Engineer: The target is a putative 3-methyladenine DNA glycosylase: MRIDRDFLARPVLDVAPALLGALLQHDGVTLRLTEVEAYAGPADPGSHAYRGPTPRTEVMFGPPGHLYVYLSYGMHHCVNIVTGPDGTASAVLLRAAQVVEGLDLARERRQAGLSTPVTERDLARGPGRLTRALGLALRHDGLDLLAPEAEVRLRPGTRPPGVVRTGPRVGVSGEGGDGALFPWRFWIGDEPTVSAYRAAARRLGRAAPAGRHTPDEPQKDNDR

The starting design is a 64-residue minibinder: MEYYTIDLENKEDREKLKKIYEKYRDVFEDNFGTPGKYIKVYSDGTLENADNPDWKFKIEGFKE

Structure prediction before any mutation:
Amino acid sequence: MRIDRDFLARPVLDVAPALLGALLQHDGVTLRLTEVEAYAGPADPGSHAYRGPTPRTEVMFGPPGHLYVYLSYGMHHCVNIVTGPDGTASAVLLRAAQVVEGLDLARERRQAGLSTPVTERDLARGPGRLTRALGLALRHDGLDLLAPEAEVRLRPGTRPPGVVRTGPRVGVSGEGGDGALFPWRFWIGDEPTVSAYRAAARRLGRAAPAGRHTPDEPQKDNDR
Amino acid sequence: MEYYTIDLENKEDREKLKKIYEKYRDVFEDNFGTPGKYIKVYSDGTLENADNPDWKFKIEGFKE
Repeated sequence: MRIDRDFLARPVLDVAPALLGALLQHDGVTLRLTEVEAYAGPADPGSHAYRGPTPRTEVMFGPPGHLYVYLSYGMHHCVNIVTGPDGTASAVLLRAAQVVEGLDLARERRQAGLSTPVTERDLARGPGRLTRALGLALRHDGLDLLAPEAEVRLRPGTRPPGVVRTGPRVGVSGEGGDGALFPWRFWIGDEPTVSAYRAAARRLGRAAPAGRHTPDEPQKDNDR
Repeated sequence: MEYYTIDLENKEDREKLKKIYEKYRDVFEDNFGTPGKYIKVYSDGTLENADNPDWKFKIEGFKE
């Protein structure tokens, strides 16, 4: 498959699953994407752009093929690839990947501040882990992946991804996290680098009594 | 349920959140989270964007 501006300008639900197996490269580290999520902008209650543009989300409304990077909880970065025509605010969140080049550097980045050794499987297994392994930061927000000599480059994968699975998005609360309405998380089946599914916490308030939370933490990120 | 609010522009509050983050780093790094300024921290381990309550997650087994 060719990854160019026309491909990334397509609807996010077509782009997201097609990015599985694609290669994302920065600073000597190459990731093979294994789990992504689609966010459809103002039509999607789970999207940062659901309520329209803000200074933080302005890049989402721009041309396709640009990164949208934000700092979550002030602590770690998450990265998205902007999709759809200029003026639409759809994007693909990169949730998990396999490190296929630059293992030593990826491990060095991930191991900083941790006492337990980080396994190869877990290097980029989750959105915050992925950006740390790849070395992304807020300075990469808005970067054009398709520019000549781009610092961060997106390329087609070298192997077919195999079986693509779909399900509810991780950590999205409310309607946007409903797996029947928004089965917009896509991952490679039987892939160990895919992150674990975690349902979002319920909204806390005076009307909601404290209750027992039934475990919703699968042993594997398998199909139902 | 009891909660307190972290102002991410306040150095003392950032250090408090950083301690929680470092203790539960894997949970945070699995979460796409939020680019908000104010985070509510509930005693049951729920962290919630104060300006968008739908952006939240729960730390299982949370202890400060």

How does it sit?

Analyst: Every structure and binding outcome here is a prediction from a modelled interface, not a measurement. The binder's Leu8, Leu17, Phe28, Ile39 and Phe57 gather around target Tyr73. Its acidic second helix pairs with target arginines, the following loop sets Phe32 against target Leu93, and its Trp55 and Lys56 rest on target His48 and Ser173, respectively.

Engineer: The first trial changes the binder's phenylalanine 28 to isoleucine, threonine 34 to isoleucine and isoleucine 39 to valine. What happens?

Analyst: It ranks worse. All three original residues touch target Tyr73, so smaller side chains at 28 and 39 may loosen that packing, but there is no reliable pose to confirm it.

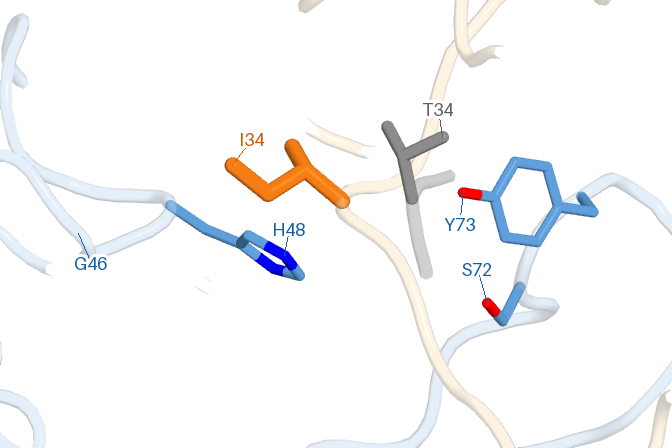
Threonine 34 to isoleucine near target His48, Ser72 and Tyr73, with the old side chain gray, the new orange and the target blue. The close-ups each come from a single predicted structure, whose polar contacts are dashed; some don't hold up in repeat predictions, and the text doesn't count them.

Engineer: What about phenylalanine 32 to leucine, proline 35 to glycine and lysine 56 to glutamine?

Analyst: Predicted affinity falls, so the start remains the running best. The original residues lean on target Leu93, Tyr70 and Ser173, respectively. Glycine could slacken the loop, though the variant's placement is uncertain and no edit is isolated.

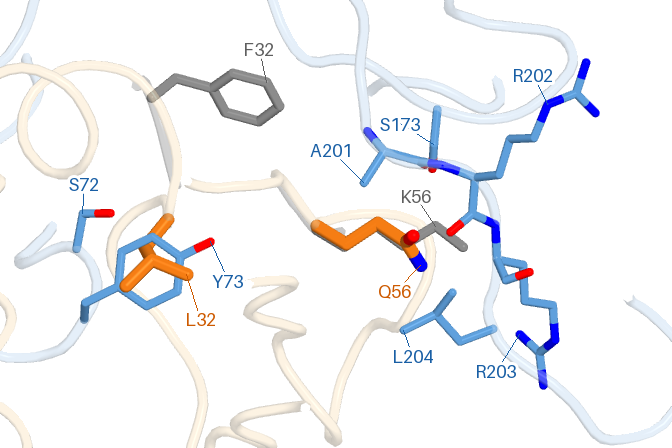
Phenylalanine 32 to leucine and lysine 56 to glutamine, laid onto the earlier pose, near target Ser72, Tyr73 and Ser173.

Engineer: And phenylalanine 32 to proline with asparagine 52 to histidine?

Analyst: This ranks far better and becomes the running best. Binder Pro32 keeps the backbone hydrogen bonds to target Tyr70 and Ser72 and the packing on target Leu93, while giving up target Gly171 and Val172. Its ring may hold the loop in a suitable shape. Binder position 52 has no steady contact before or after, but its share cannot be separated.

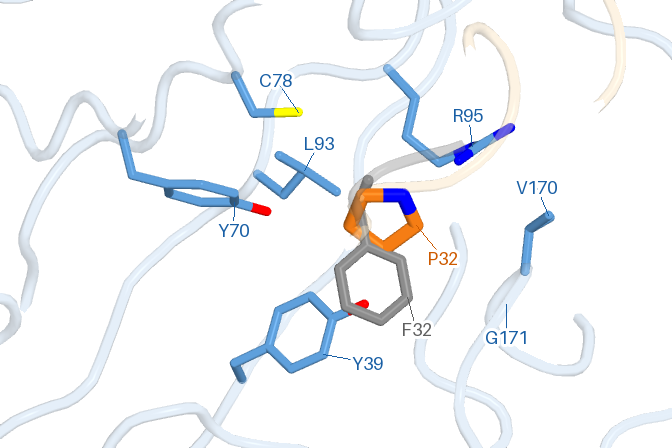
Phenylalanine 32 to proline near target Tyr70, Leu93 and Gly171.

Engineer: Glycine 33 to glutamate, leucine 47 to phenylalanine and tryptophan 55 to phenylalanine?

Analyst: The calculation strongly disfavors them. Binder Phe55 still meets target His48, but the pose shifts, and binder Asn31 and Pro32 lose backbone hydrogen bonds to target His76 and Ser72. Adding a side chain at 33 might distort that loop.

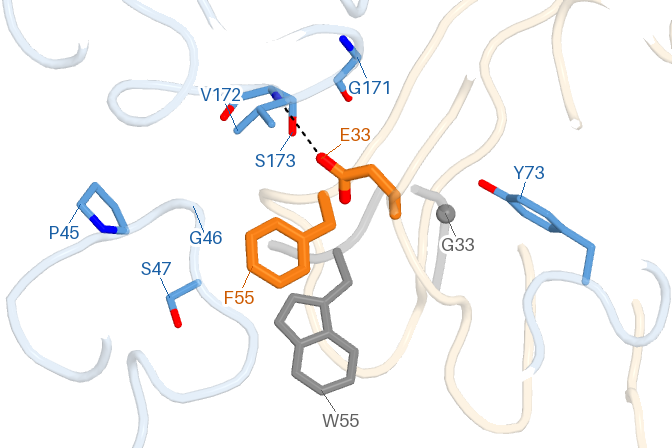
Glycine 33 to glutamate and tryptophan 55 to phenylalanine near target Gly46 and Tyr73.

Engineer: How about glutamate 29 to serine, threonine 34 to isoleucine and lysine 56 to arginine?

Analyst: Predicted affinity rises, and all three carry forward. In a shifted pose, binder Arg56 hydrogen-bonds to the backbone of target Gly171 and Arg202 and lies against target Ala201 and Arg203. That may outweigh the salt bridges lost at binder position 29 and the backbone bonds lost at 34.

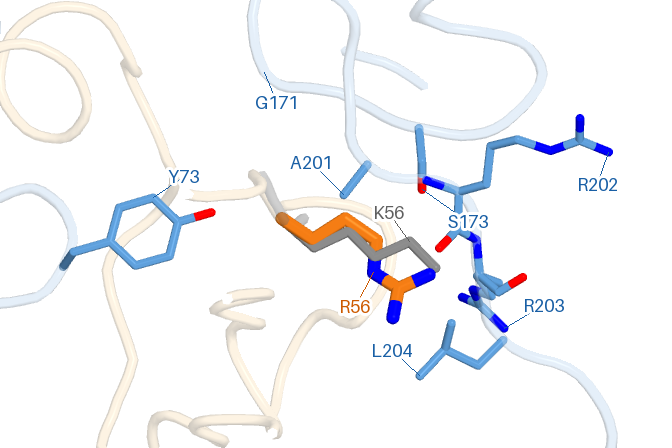
Lysine 56 to arginine, with the old binder laid onto the new pose, near target Gly171, Ala201 and Arg202.

Engineer: What does serine 29 to glutamate do alone?

Analyst: The ranking is about level, so serine stays. Glutamate adds a salt bridge to target Arg132, but both residues bond to target Gly128 through the backbone, which may matter more than charge.

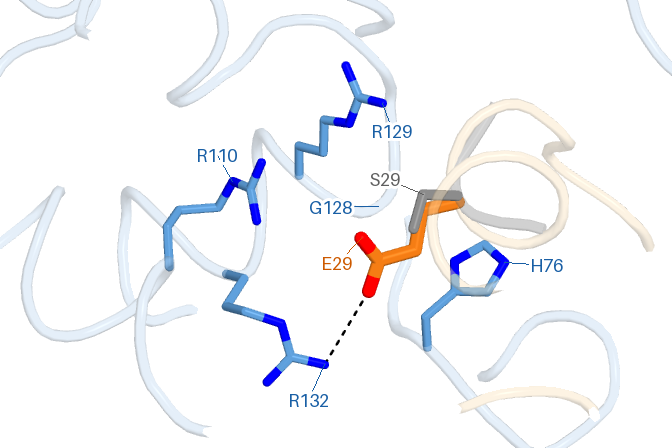
Serine 29 to glutamate near target Gly128 and Arg132.

Engineer: Isoleucine 6 to asparagine, serine 29 to tyrosine and arginine 56 to isoleucine?

Analyst: That variant is far less likely to bind, by the model. The pose moves, and binder Ile56 retains only packing on target Ala201, while binder Tyr29 keeps its backbone bond. Losing arginine's network is a plausible cause, although a polar residue at 6, with no steady target contact, could also unsettle the fold.

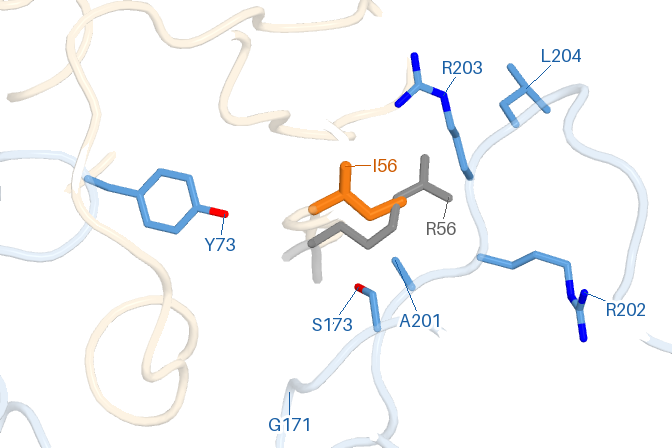
Arginine 56 to isoleucine near target Ser173, Ala201 and Arg202.

Engineer: Take leucine 8 to arginine, aspartate 13 to serine and aspartate 44 to lysine.

Analyst: They are predicted to impair binding greatly, and no dependable pose emerges. Binder Leu8 sits against target Gly74 beforehand, whereas the aspartates make little or no contact. Added positive charge may suit this arginine-rich site poorly.

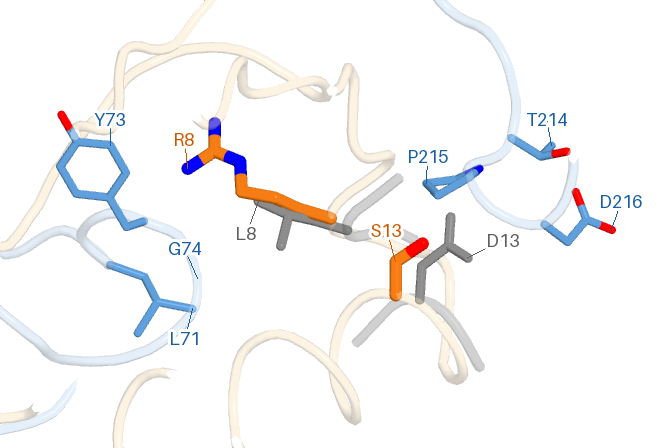
Leucine 8 to arginine and aspartate 13 to serine, laid onto the earlier pose, near target Tyr73, Gly74 and Pro215.

Engineer: And isoleucine 34 to threonine?

Analyst: The calculation favors it, making it the running best. Either residue rests on target His48, but with threonine, binder Gly33 and Asn49 gain hydrogen bonds to target Tyr70 and Tyr73, respectively. The smaller, polar side chain may let its neighbors settle.

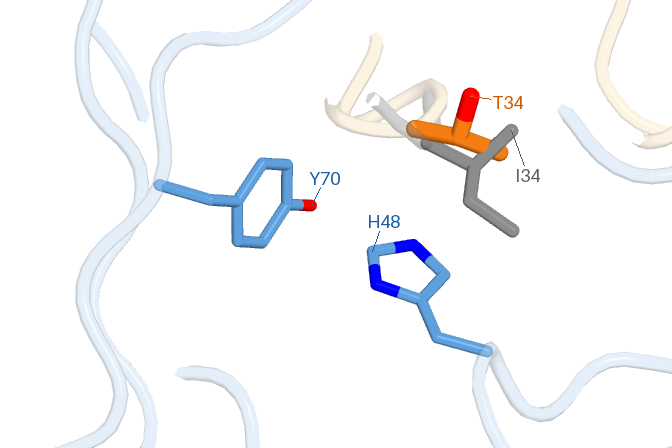
Isoleucine 34 to threonine near target His48 and Tyr70.

Engineer: Lysine 16 to arginine together with arginine 56 to lysine?

Analyst: The pair ranks worse. Binder position 16 makes no lasting contact either way. Binder Lys56 keeps the charge but loses the hydrogen bonds to the backbone of target Gly171 and Ala201, which seems the likelier cause.

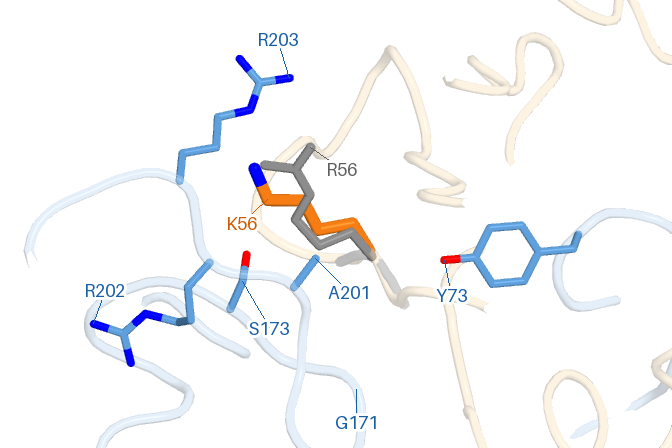
Arginine 56 to lysine near target Gly171, Ser173 and Ala201.

Engineer: What of tyrosine 21 to phenylalanine, serine 29 to glutamate and glutamate 60 to lysine?

Analyst: Predicted affinity is essentially unchanged, and the running best stands. Binder Phe21 preserves the packing on target Met75, binder Glu29 keeps the backbone bond to target Gly128, and binder Lys60 only grazes the target.

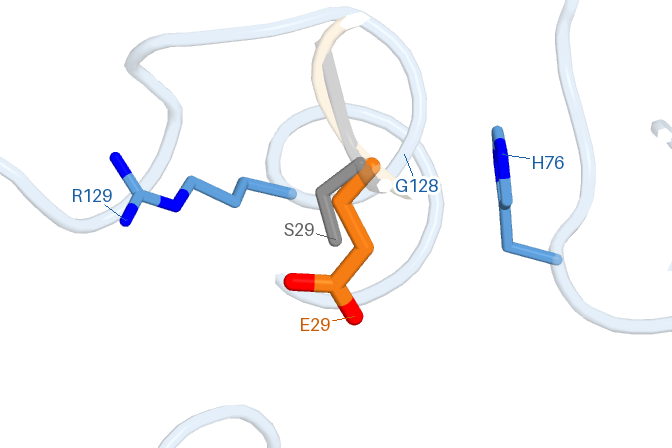
Serine 29 to glutamate near target His76, Gly128 and Arg129.

Engineer: Arginine 56 to lysine by itself?

Analyst: Predicted affinity falls sharply. Lysine still touches target Ser173 and Ala201, but loses the backbone bonds and the packing on target Arg202 and Arg203. This trial isolates the position and suggests that arginine's broad, hydrogen-bonding guanidinium group supplies something charge alone cannot.

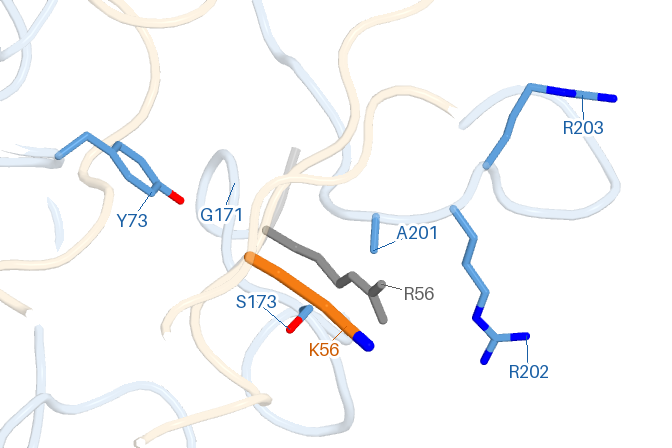
Arginine 56 to lysine near target Ala201, Arg202 and Arg203.

Engineer: Tryptophan 55 to serine?

Analyst: It ranks far worse. In the running best, binder Trp55 spans target Tyr39, Gly46, Gly171 and Val172 and hydrogen-bonds to the backbone of that Gly46. Serine bonds to target Tyr73, but is presumably too small to replace the ring's packing.

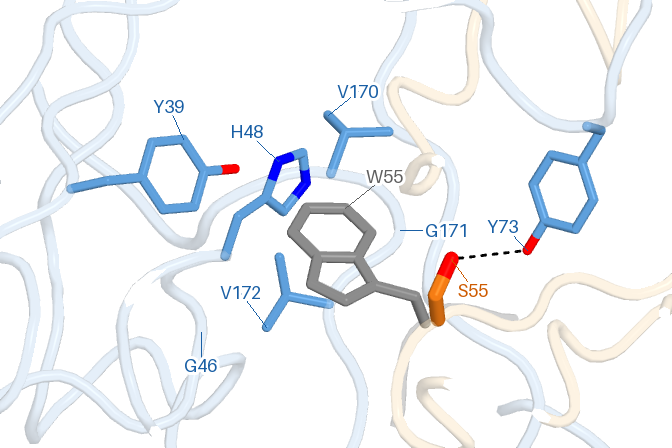
Tryptophan 55 to serine near target Tyr39, Gly46, Tyr73 and Val172.

Engineer: How do serine 29 to glutamate and leucine 47 to isoleucine fare?

Analyst: They are predicted to improve binding, and both are kept. Binder Glu29 forms a salt bridge with target Arg129. Binder Ile47 presses on target Tyr73, which leucine only brushes, and binder Leu8 and Leu17 join it. Glutamate's earlier neutral showings point toward isoleucine's branched shape, but no variant tests that edit alone.

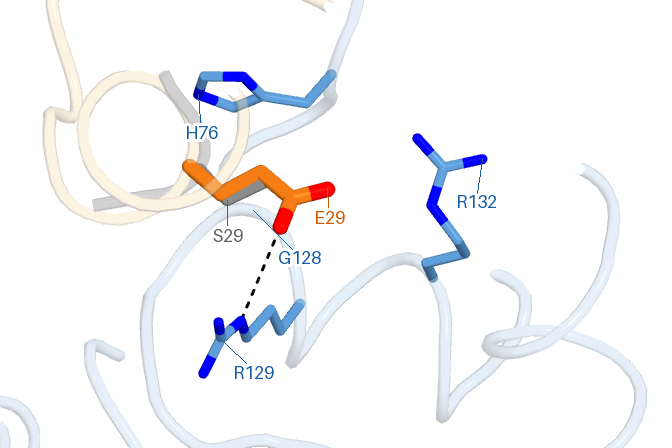
Serine 29 to glutamate near target Gly128, Arg129 and Arg132.

Engineer: Valine 27 to glutamine with arginine 56 to leucine?

Analyst: By the model, this is much less likely to bind. Binder Gln27 largely loses valine's contact with target Arg198. Binder Leu56 keeps the main-chain bonds, but its nonpolar side chain cannot hydrogen-bond to the backbone of target Arg202. Either loss could contribute.

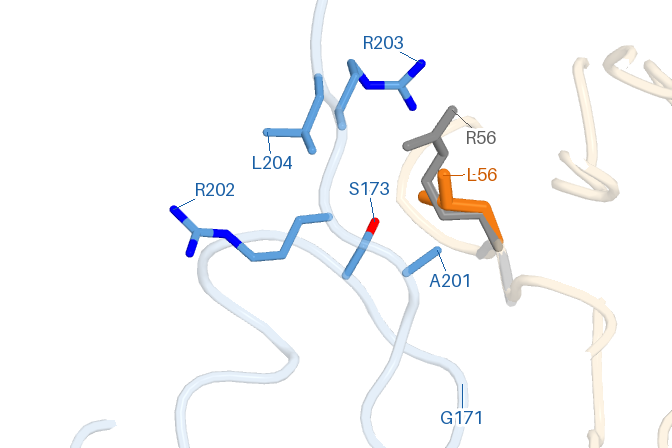
Arginine 56 to leucine near target Gly171, Ala201 and Arg202.

Engineer: Which design is best overall?

Analyst: The one carrying phenylalanine 32 to proline, leucine 47 to isoleucine, asparagine 52 to histidine and lysine 56 to arginine, with positions 29 and 34 back at their starting residues. It ranks far better than the start, and its interface is predicted with confidence.

Its sequence is: MEYYTIDLENKEDREKLKKIYEKYRDVFEDNPGTPGKYIKVYSDGTIENADHPDWRFKIEGFKE

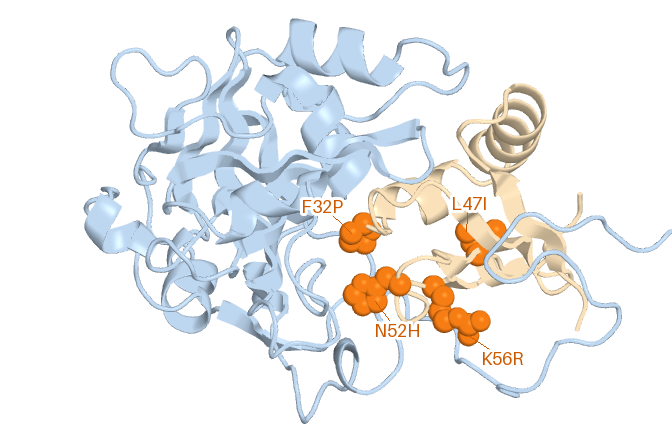
The whole final complex, with the target pale blue, the binder pale orange and side chains that differ from the start as orange spheres.

Engineer: So what does this target want from a binder?

Analyst: The predictions most clearly favor tryptophan at binder position 55, for broad packing, and arginine at 56, to reach the backbone around target Ala201 and Arg202. They also favor a binder loop that hydrogen-bonds through its backbone to target Tyr70 and Ser72, with threonine over isoleucine at 34 and probably proline at 32, which comes paired with His52.

Around target Tyr73, the preferred design places hydrophobic side chains at binder positions 8, 17, 28, 39, 47 and 57. Its Asp26, Glu29 and Asp30 face target arginines, although serine serves about as well at 29 in a direct comparison.

The predictions argue against serine at 55 and lysine at 56. Less certainly, because the edits come in groups, they disfavor aliphatic residues at 56, trimming or charging the cluster around target Tyr73, and replacing binder Gly33 or Pro35.